Target, the antitoxin PezA from Providencia (possibly a single domain): MKDSIFTCLTVLENKKNITHIVAKNIGKKIKLLRSEYQLSGSDLARIIGISQQQLSRYENGLSDISTSKIMLISVYFKVDVCYFFKKD

Starting design, a 90-residue minibinder: DEEEERKAIASVLSDFLSALKSKKSPRSEKKLRKKLARFARKLASSPPGAEEFISILEALLDEESAIKVAEDPEKAAMAAYFLKQILNEQ

Predicted starting complex, target first:
């Protein structure tokens, strides 16, 4: 498991893949959390100060959500920020 | 699959750390350390929960600690997120 080591040249090539994996998981967690509180996308977008379209992009892993917005969501829903990085 | 995703994240983090070491420039390492410290200070003014982020950023400054971060799937995902933010921000 820990025996794989890549050279520096592969880091840049894989950067897009890691963005999708992490962003997709964060977005899934945001949507799950919002749904548990029965909030619409418009409701959550208003709460954290972004457009509904931008929230939809975050929830679908199409854009990287900023650290400040993740923190805002964690405070609103009273979850540890680590929640957004755990796999279900 | 979850295991494949965890391996991909850990692999990219490991490659990124190796790339930093292979640059062999004290100036480049010092510049990265300053970016990490600045980012951690920015997080320290954030709501509760920022401590885990700061701890992970500090761990990335040491190769042995960074390898341990890469072996923990949750911490590896957080580290990948932070490195992405740092590399793409001015």

The site was a largely helical, nonpolar surface. Binder helix 1 lay along target C8, V11, I18, I21 and V22, while helix 3 met target M71, V81 and F85. Helix 5 reached target I26, I70 and F85 and made polar contacts with the target segment from D64 to T67. The structures and binding effects described here may be plausible, but all were computed and none was measured.

Trial 1 made Y81V + L87F in helix 5. Binder Y81 had rested against target I26, I70 and F85 and hydrogen-bonded to I65, S66 and T67, whereas binder L87 had no stable contact. Computed binding went down, and the starting design remained the incumbent. No reliable complex emerged. Valine was probably too short to replace the ring, although L87F may have contributed.

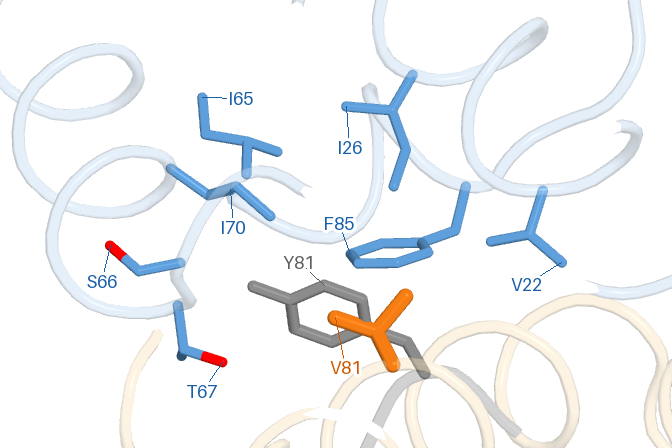
Y81V near target I26, I70 and F85, with the old side chain gray, the new one orange and target residues blue. The close-ups each come from a single predicted structure, whose polar contacts are dashed; the description keeps to bonds found in a majority of the models.

Trial 2 combined F16S + E52R + Y81F. Binder F16 had grazed target V11, E52 had touched target C82, and Y81 had supplied both packing and hydrogen bonds. Computed binding was essentially unchanged, so the swaps were dropped. S16 grazed target L12, R52 formed a salt bridge with target D80, and F81 kept the ring's packing without the hydrogen bonds. This suggested that the ring mattered more than its hydroxyl, unless the salt bridge masked a loss.

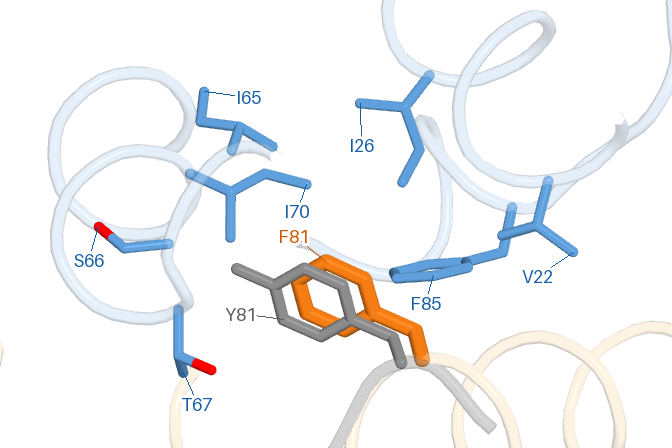
Y81F among target I26, I65, T67, I70 and F85.

Trial 3 tested S14R, at a helix 1 position with no lasting target contact. Computed binding held level and the incumbent stayed. Arginine found no partner either, which probably explained the lack of effect.

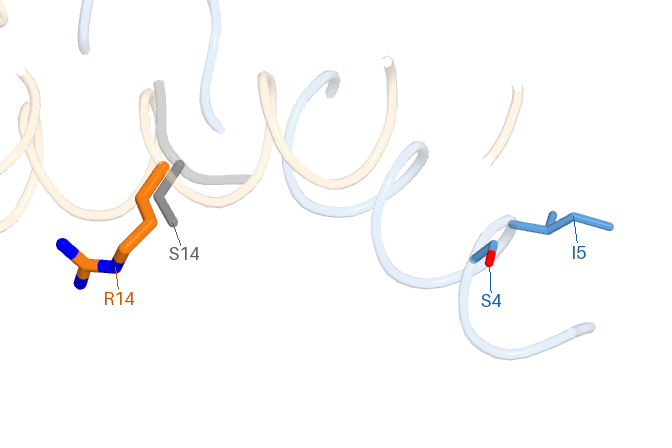
S14R, shown with target S4 and I5.

Trial 4 paired A19S + A80I. Binder A19, in helix 1, had lain against target C8, and A80, in helix 5, had only just reached target I18. Computed binding went up sharply, making this design the incumbent. S19 kept the same contact, while I80 settled against target T19. Elsewhere, binder A8 gained target I18, F16 gained target L9, and K31 formed a salt bridge with target D3. The larger isoleucine plausibly filled a gap, but neither swap was tested alone.

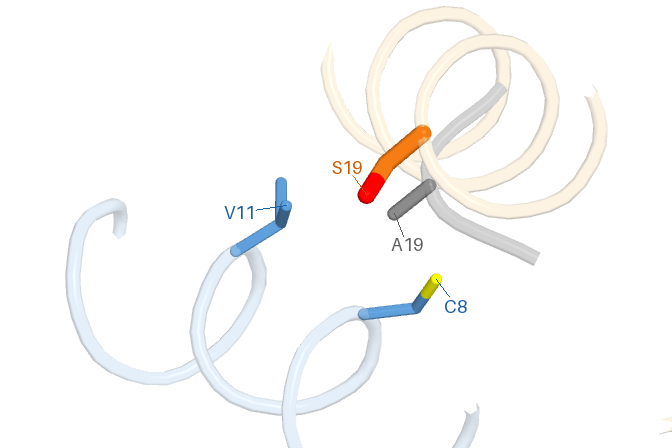
A19S beside target C8 and V11, with the old binder superimposed on the new pose.

Trial 5 introduced L20D + K31E + A77I. Binder L20 had contacted target C8, K31 target D3 and I5, and A77 target V22. Computed binding went down steeply, and the swaps were discarded. The binder could not be placed reliably. Each swap had a possible cost: aspartate brought charge to a nonpolar contact, glutamate could repel target D3, and isoleucine might crowd target V22.

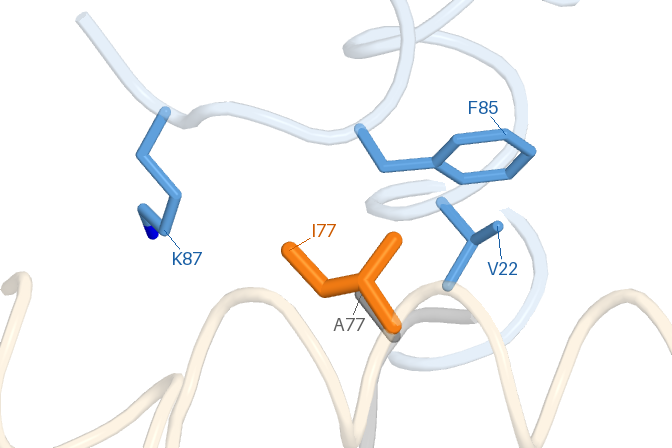
A77I near target V22, F85 and K87.

Trial 6 made F39Y + K84M. In helix 2, F39 had leaned on target T67, and in helix 5, K84 had formed a salt bridge with target D64. The incumbent stayed, as computed binding went far down. With no dependable model of the complex, the lost charge pair was a plausible cause, though the added hydroxyl could also have interfered.

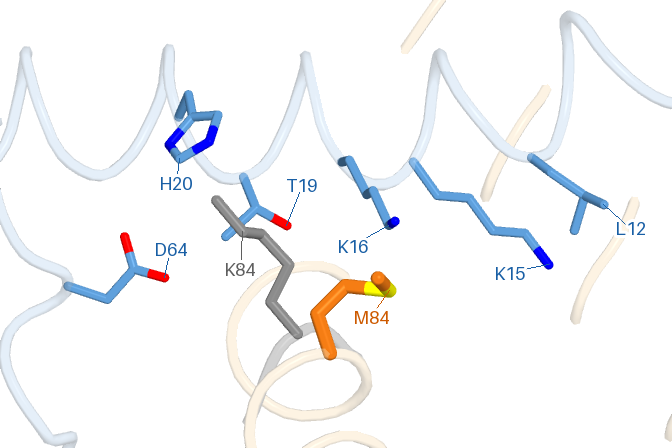
K84M with target T19, D64 and neighboring residues.

Trial 7 tested K31R in helix 2, where lysine had touched target I5 and paired with target D3. Computed binding barely moved, and lysine was retained. Arginine preserved the salt bridge without the packing, suggesting that either positive side chain could serve.

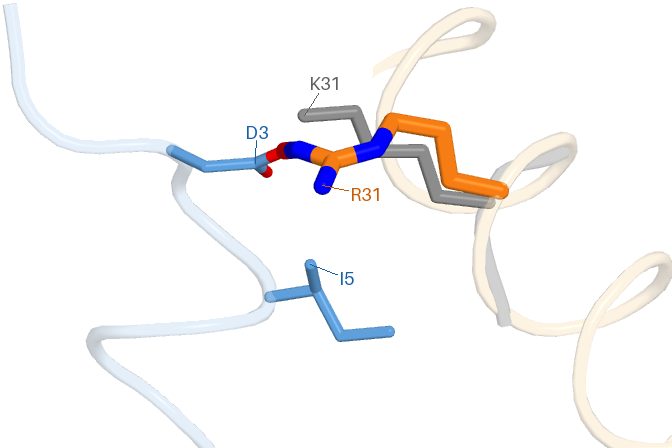
K31R beside target D3 and I5.

Trial 8 combined E5D + L32A + L87A. Binder E5 had rested on target I21, L32 on target I5, and L87 by now on target L9 and E13. Computed binding went down, leaving the incumbent in place. None of the shorter side chains held a contact. The binder shifted, and although I80 gained target L12, I9 lost target V22 and V12 lost target K15 and I18. Reduced reach probably loosened the fit, but no single swap could be blamed.

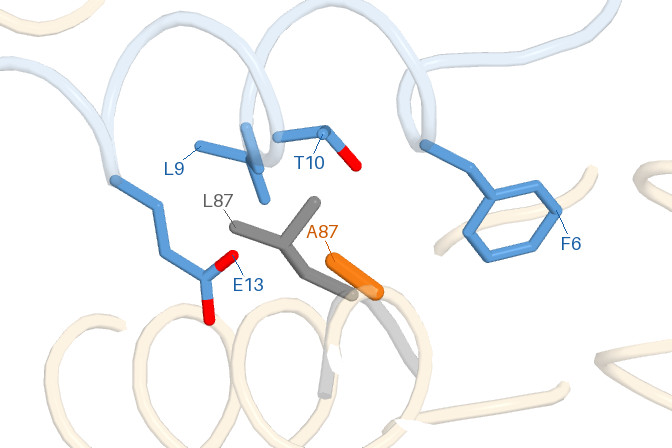
L87A near target F6, L9, T10 and E13.

Trial 9 paired K23A + Q85Y. Binder K23 had touched target S4, while Q85 had lain against target T67 and hydrogen-bonded to the backbone of target I65. The pair sent computed binding down and was not kept. A23 had no stable contact, and Y85 rested on target S66 without the hydrogen bond. Either the missing bond or the shorter side chain at position 23 could have been responsible.

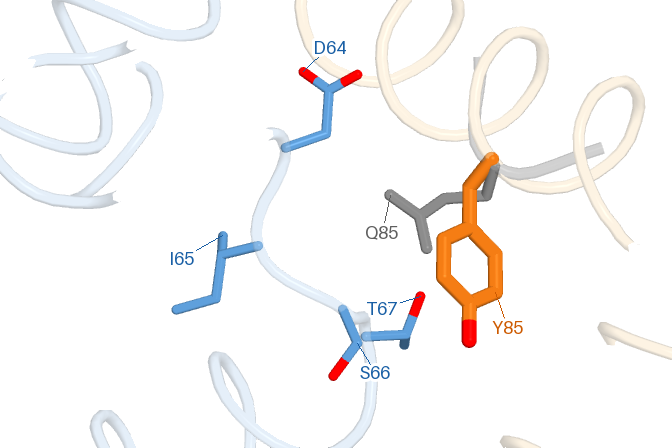
Q85Y along target D64, I65, S66 and T67.

Trial 10 made L83N in helix 5, where leucine had sat against target L9. Computed binding went down by a wide margin, so leucine stayed. No trustworthy arrangement of the two chains was found. The polar amide was probably a poor substitute for a hydrocarbon side chain facing a target leucine.

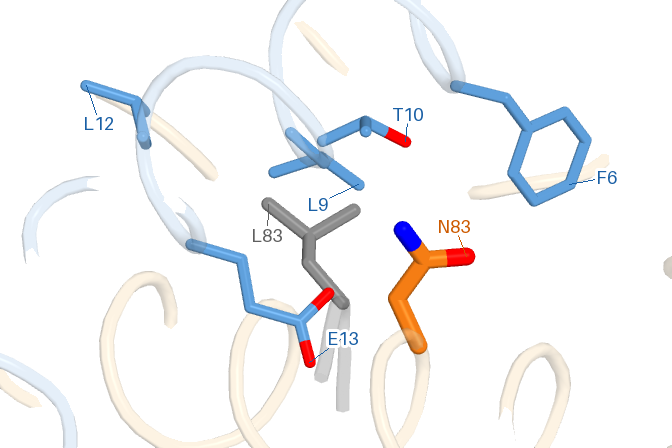
L83N near target F6, L9 and L12.

Trial 11 tested K23M, replacing the helix 1 lysine that had touched target S4. Computed binding went up, and the variant became the incumbent. M23 only brushed target S4 and I5. Binder E5 gained a hydrogen bond to target N25, and V12 traded target K15 for L12 and E13, while binder I9 and L20 lost target V22 and C8, respectively. An uncharged side chain may have suited this patch, but the contacts did not clearly explain the gain.

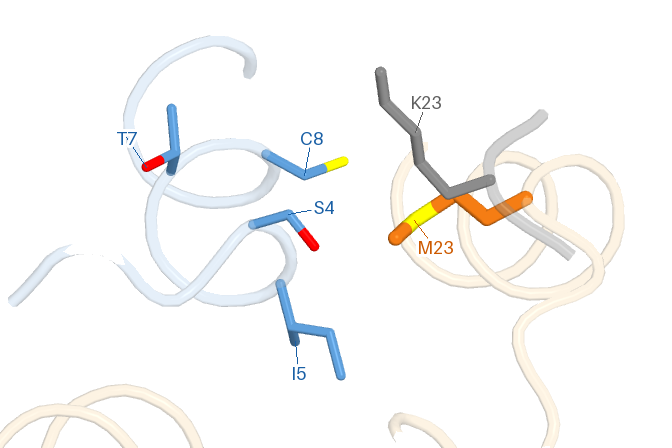
K23M beside target S4, I5, T7 and C8.

Trial 12 introduced I9Q + S19I in helix 1. Binder I9 had contacted target I18 and I21, and S19 had skimmed target C8 and L12. Computed binding went down sharply, and neither swap was carried forward. The modelled complex was too uncertain to interpret. Glutamine may have been too polar for the target isoleucines, or isoleucine too bulky for position 19.

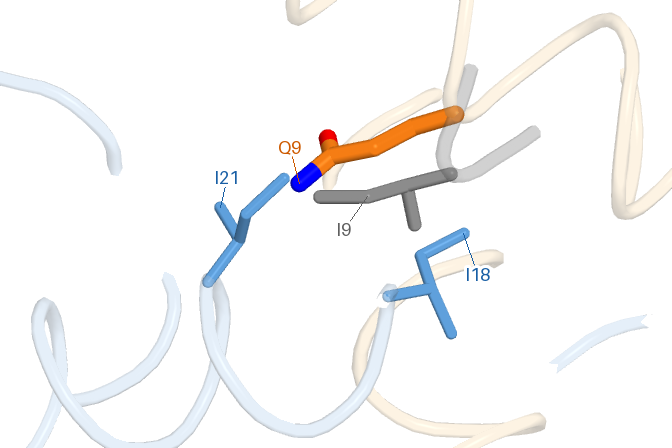
I9Q next to target I18 and I21.

Trial 13 made A37S, at a helix 2 position lacking any persistent target contact. There was no appreciable change in computed binding, and alanine stayed. Serine also remained unengaged, consistent with a position outside the interface.

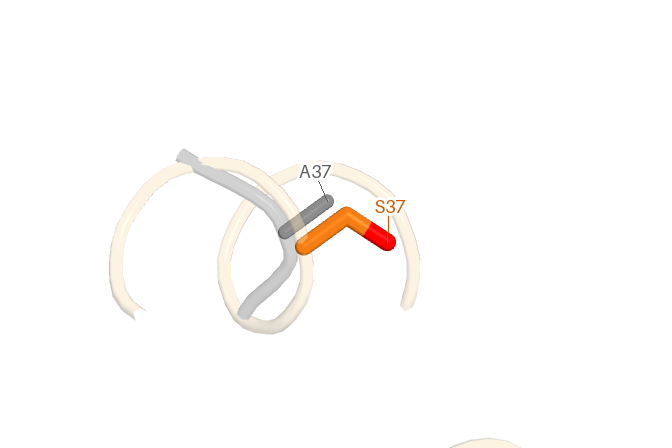
A37S, with no target residue near enough to be drawn.

Trial 14 combined L32P + M78F. Binder L32 had no stable contact in this incumbent, and M78 had lain against target F85. Computed binding went far down, and both swaps were dropped. No reliable bound structure resulted. Proline probably disrupted helix 2, although a rigid ring at position 78 might also have fitted less well than flexible methionine.

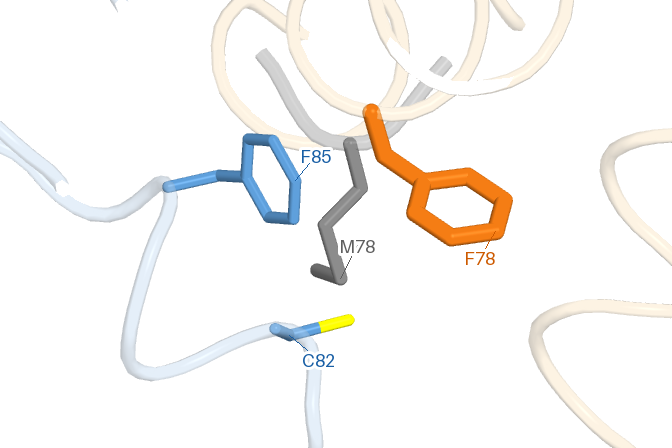
M78F near target C82 and F85.

Trial 15 made V12L + S19A + F39L. Binder V12 had contacted target L12, E13, K16 and I18. Binder S19 had grazed target C8 and L12, and binder F39 had grazed target T67. With these swaps computed binding went up, and all three entered the incumbent. The new leucine at position 12 nestled among target V11, L12, K15 and I18, while binder A19 and L39 made only glancing contacts. The binder shifted, bringing I9 back to target V22 and both L20 and M23 onto target C8, but losing contacts that included E5's hydrogen bond. Leucine's longer reach may have seated helix 1 better, though its effect was not isolated.

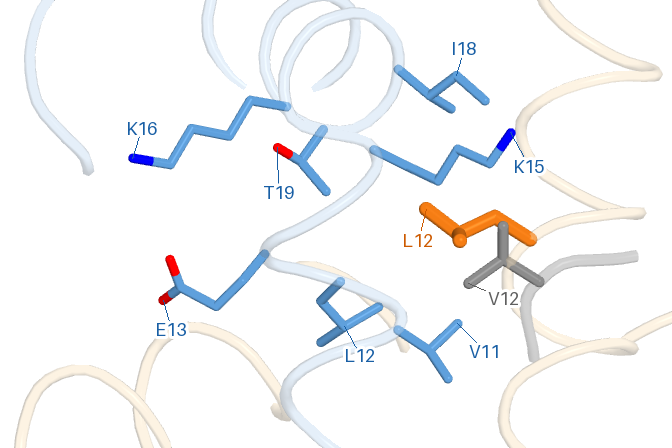
Binder V12L among target V11, L12, K15 and I18.

Trial 16 tested L87K in helix 5, where leucine had rested on target L9 and E13. Computed binding went down heavily, and the incumbent was retained. Lysine held no contact, even with the acidic target E13. The binder moved, with E74 gaining a hydrogen bond to the backbone of target K87, while binder R6, L12 and F16 lost target K87, V11 and L9, respectively. Leucine's nonpolar packing therefore seemed to help position the whole binder.

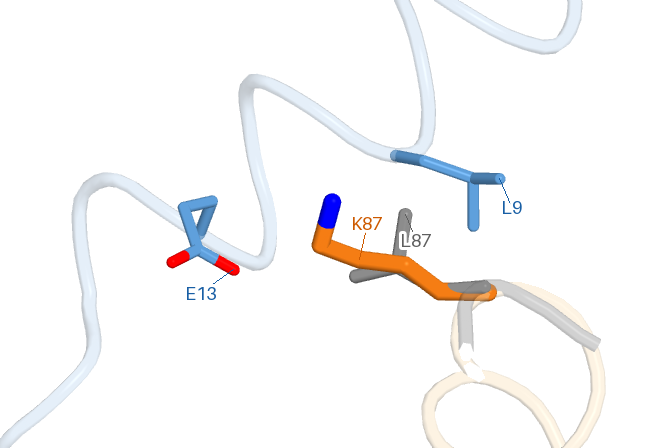
L87K beside target L9 and E13.

Trial 17 paired S28Q + Q90W. Binder S28, in helix 2, had brushed target S4 and I5, and the terminal Q90 had touched target F6. Computed binding stayed about the same, so the pair was not adopted. Both new residues lay against target I5, as did binder M23 and L87, but binder K31 lost that contact and M23 left target C8. The gains and losses apparently balanced.

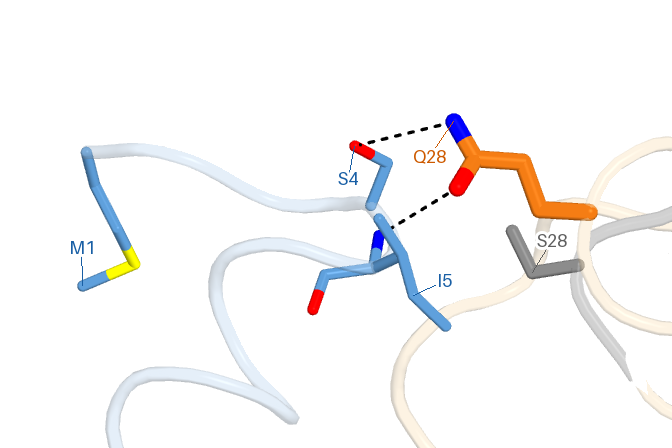
S28Q near target M1, S4 and I5.

The best design came from trial 15 and carried V12L + K23M + F39L + A80I, position 19 having returned to alanine. Relative to the start, its computed binding had gone up greatly, and its interface was predicted with confidence.

Final design: DEEEERKAIASLLSDFLSALKSMKSPRSEKKLRKKLARLARKLASSPPGAEEFISILEALLDEESAIKVAEDPEKAAMAIYFLKQILNEQ

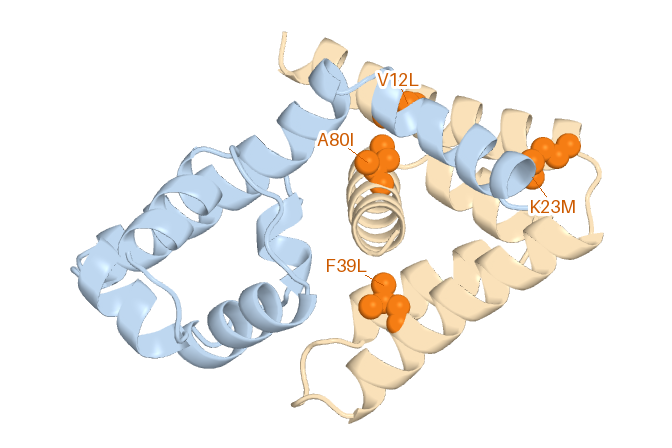
The final complex, with the target pale blue, the binder pale orange and side chains that differ from the start as orange spheres.

Overall, the predictions favored nonpolar packing by binder helices 1 and 5, supported by F53 of helix 3 against target I70, M71, V81 and F85. On helix 1, the preferred pattern was isoleucine at 9 against target V22, leucine at 12 between target V11 and I18, a small residue at 19 and methionine at 23 near target C8. On helix 5, it was isoleucine at 80 against target T19, an aromatic ring at 81 beside target I26 and F85, and leucines at 83 and 87 facing target L9, L12 and E13. Polar groups were favored where they had partners, notably binder K84 with target D64 and binder Q85 with the backbone of target I65.

The evidence was firmest at binder positions 23, 83 and 87, where single swaps changed computed binding, and it argued most directly against polar or charged replacements for those two leucines. Less certainly, the predictions for combined swaps disfavored shortening side chains that touched the target, removing the ring at 81, giving up the polar contacts at 84 and 85, placing acidic residues near target D3 or C8, and putting proline in helix 2.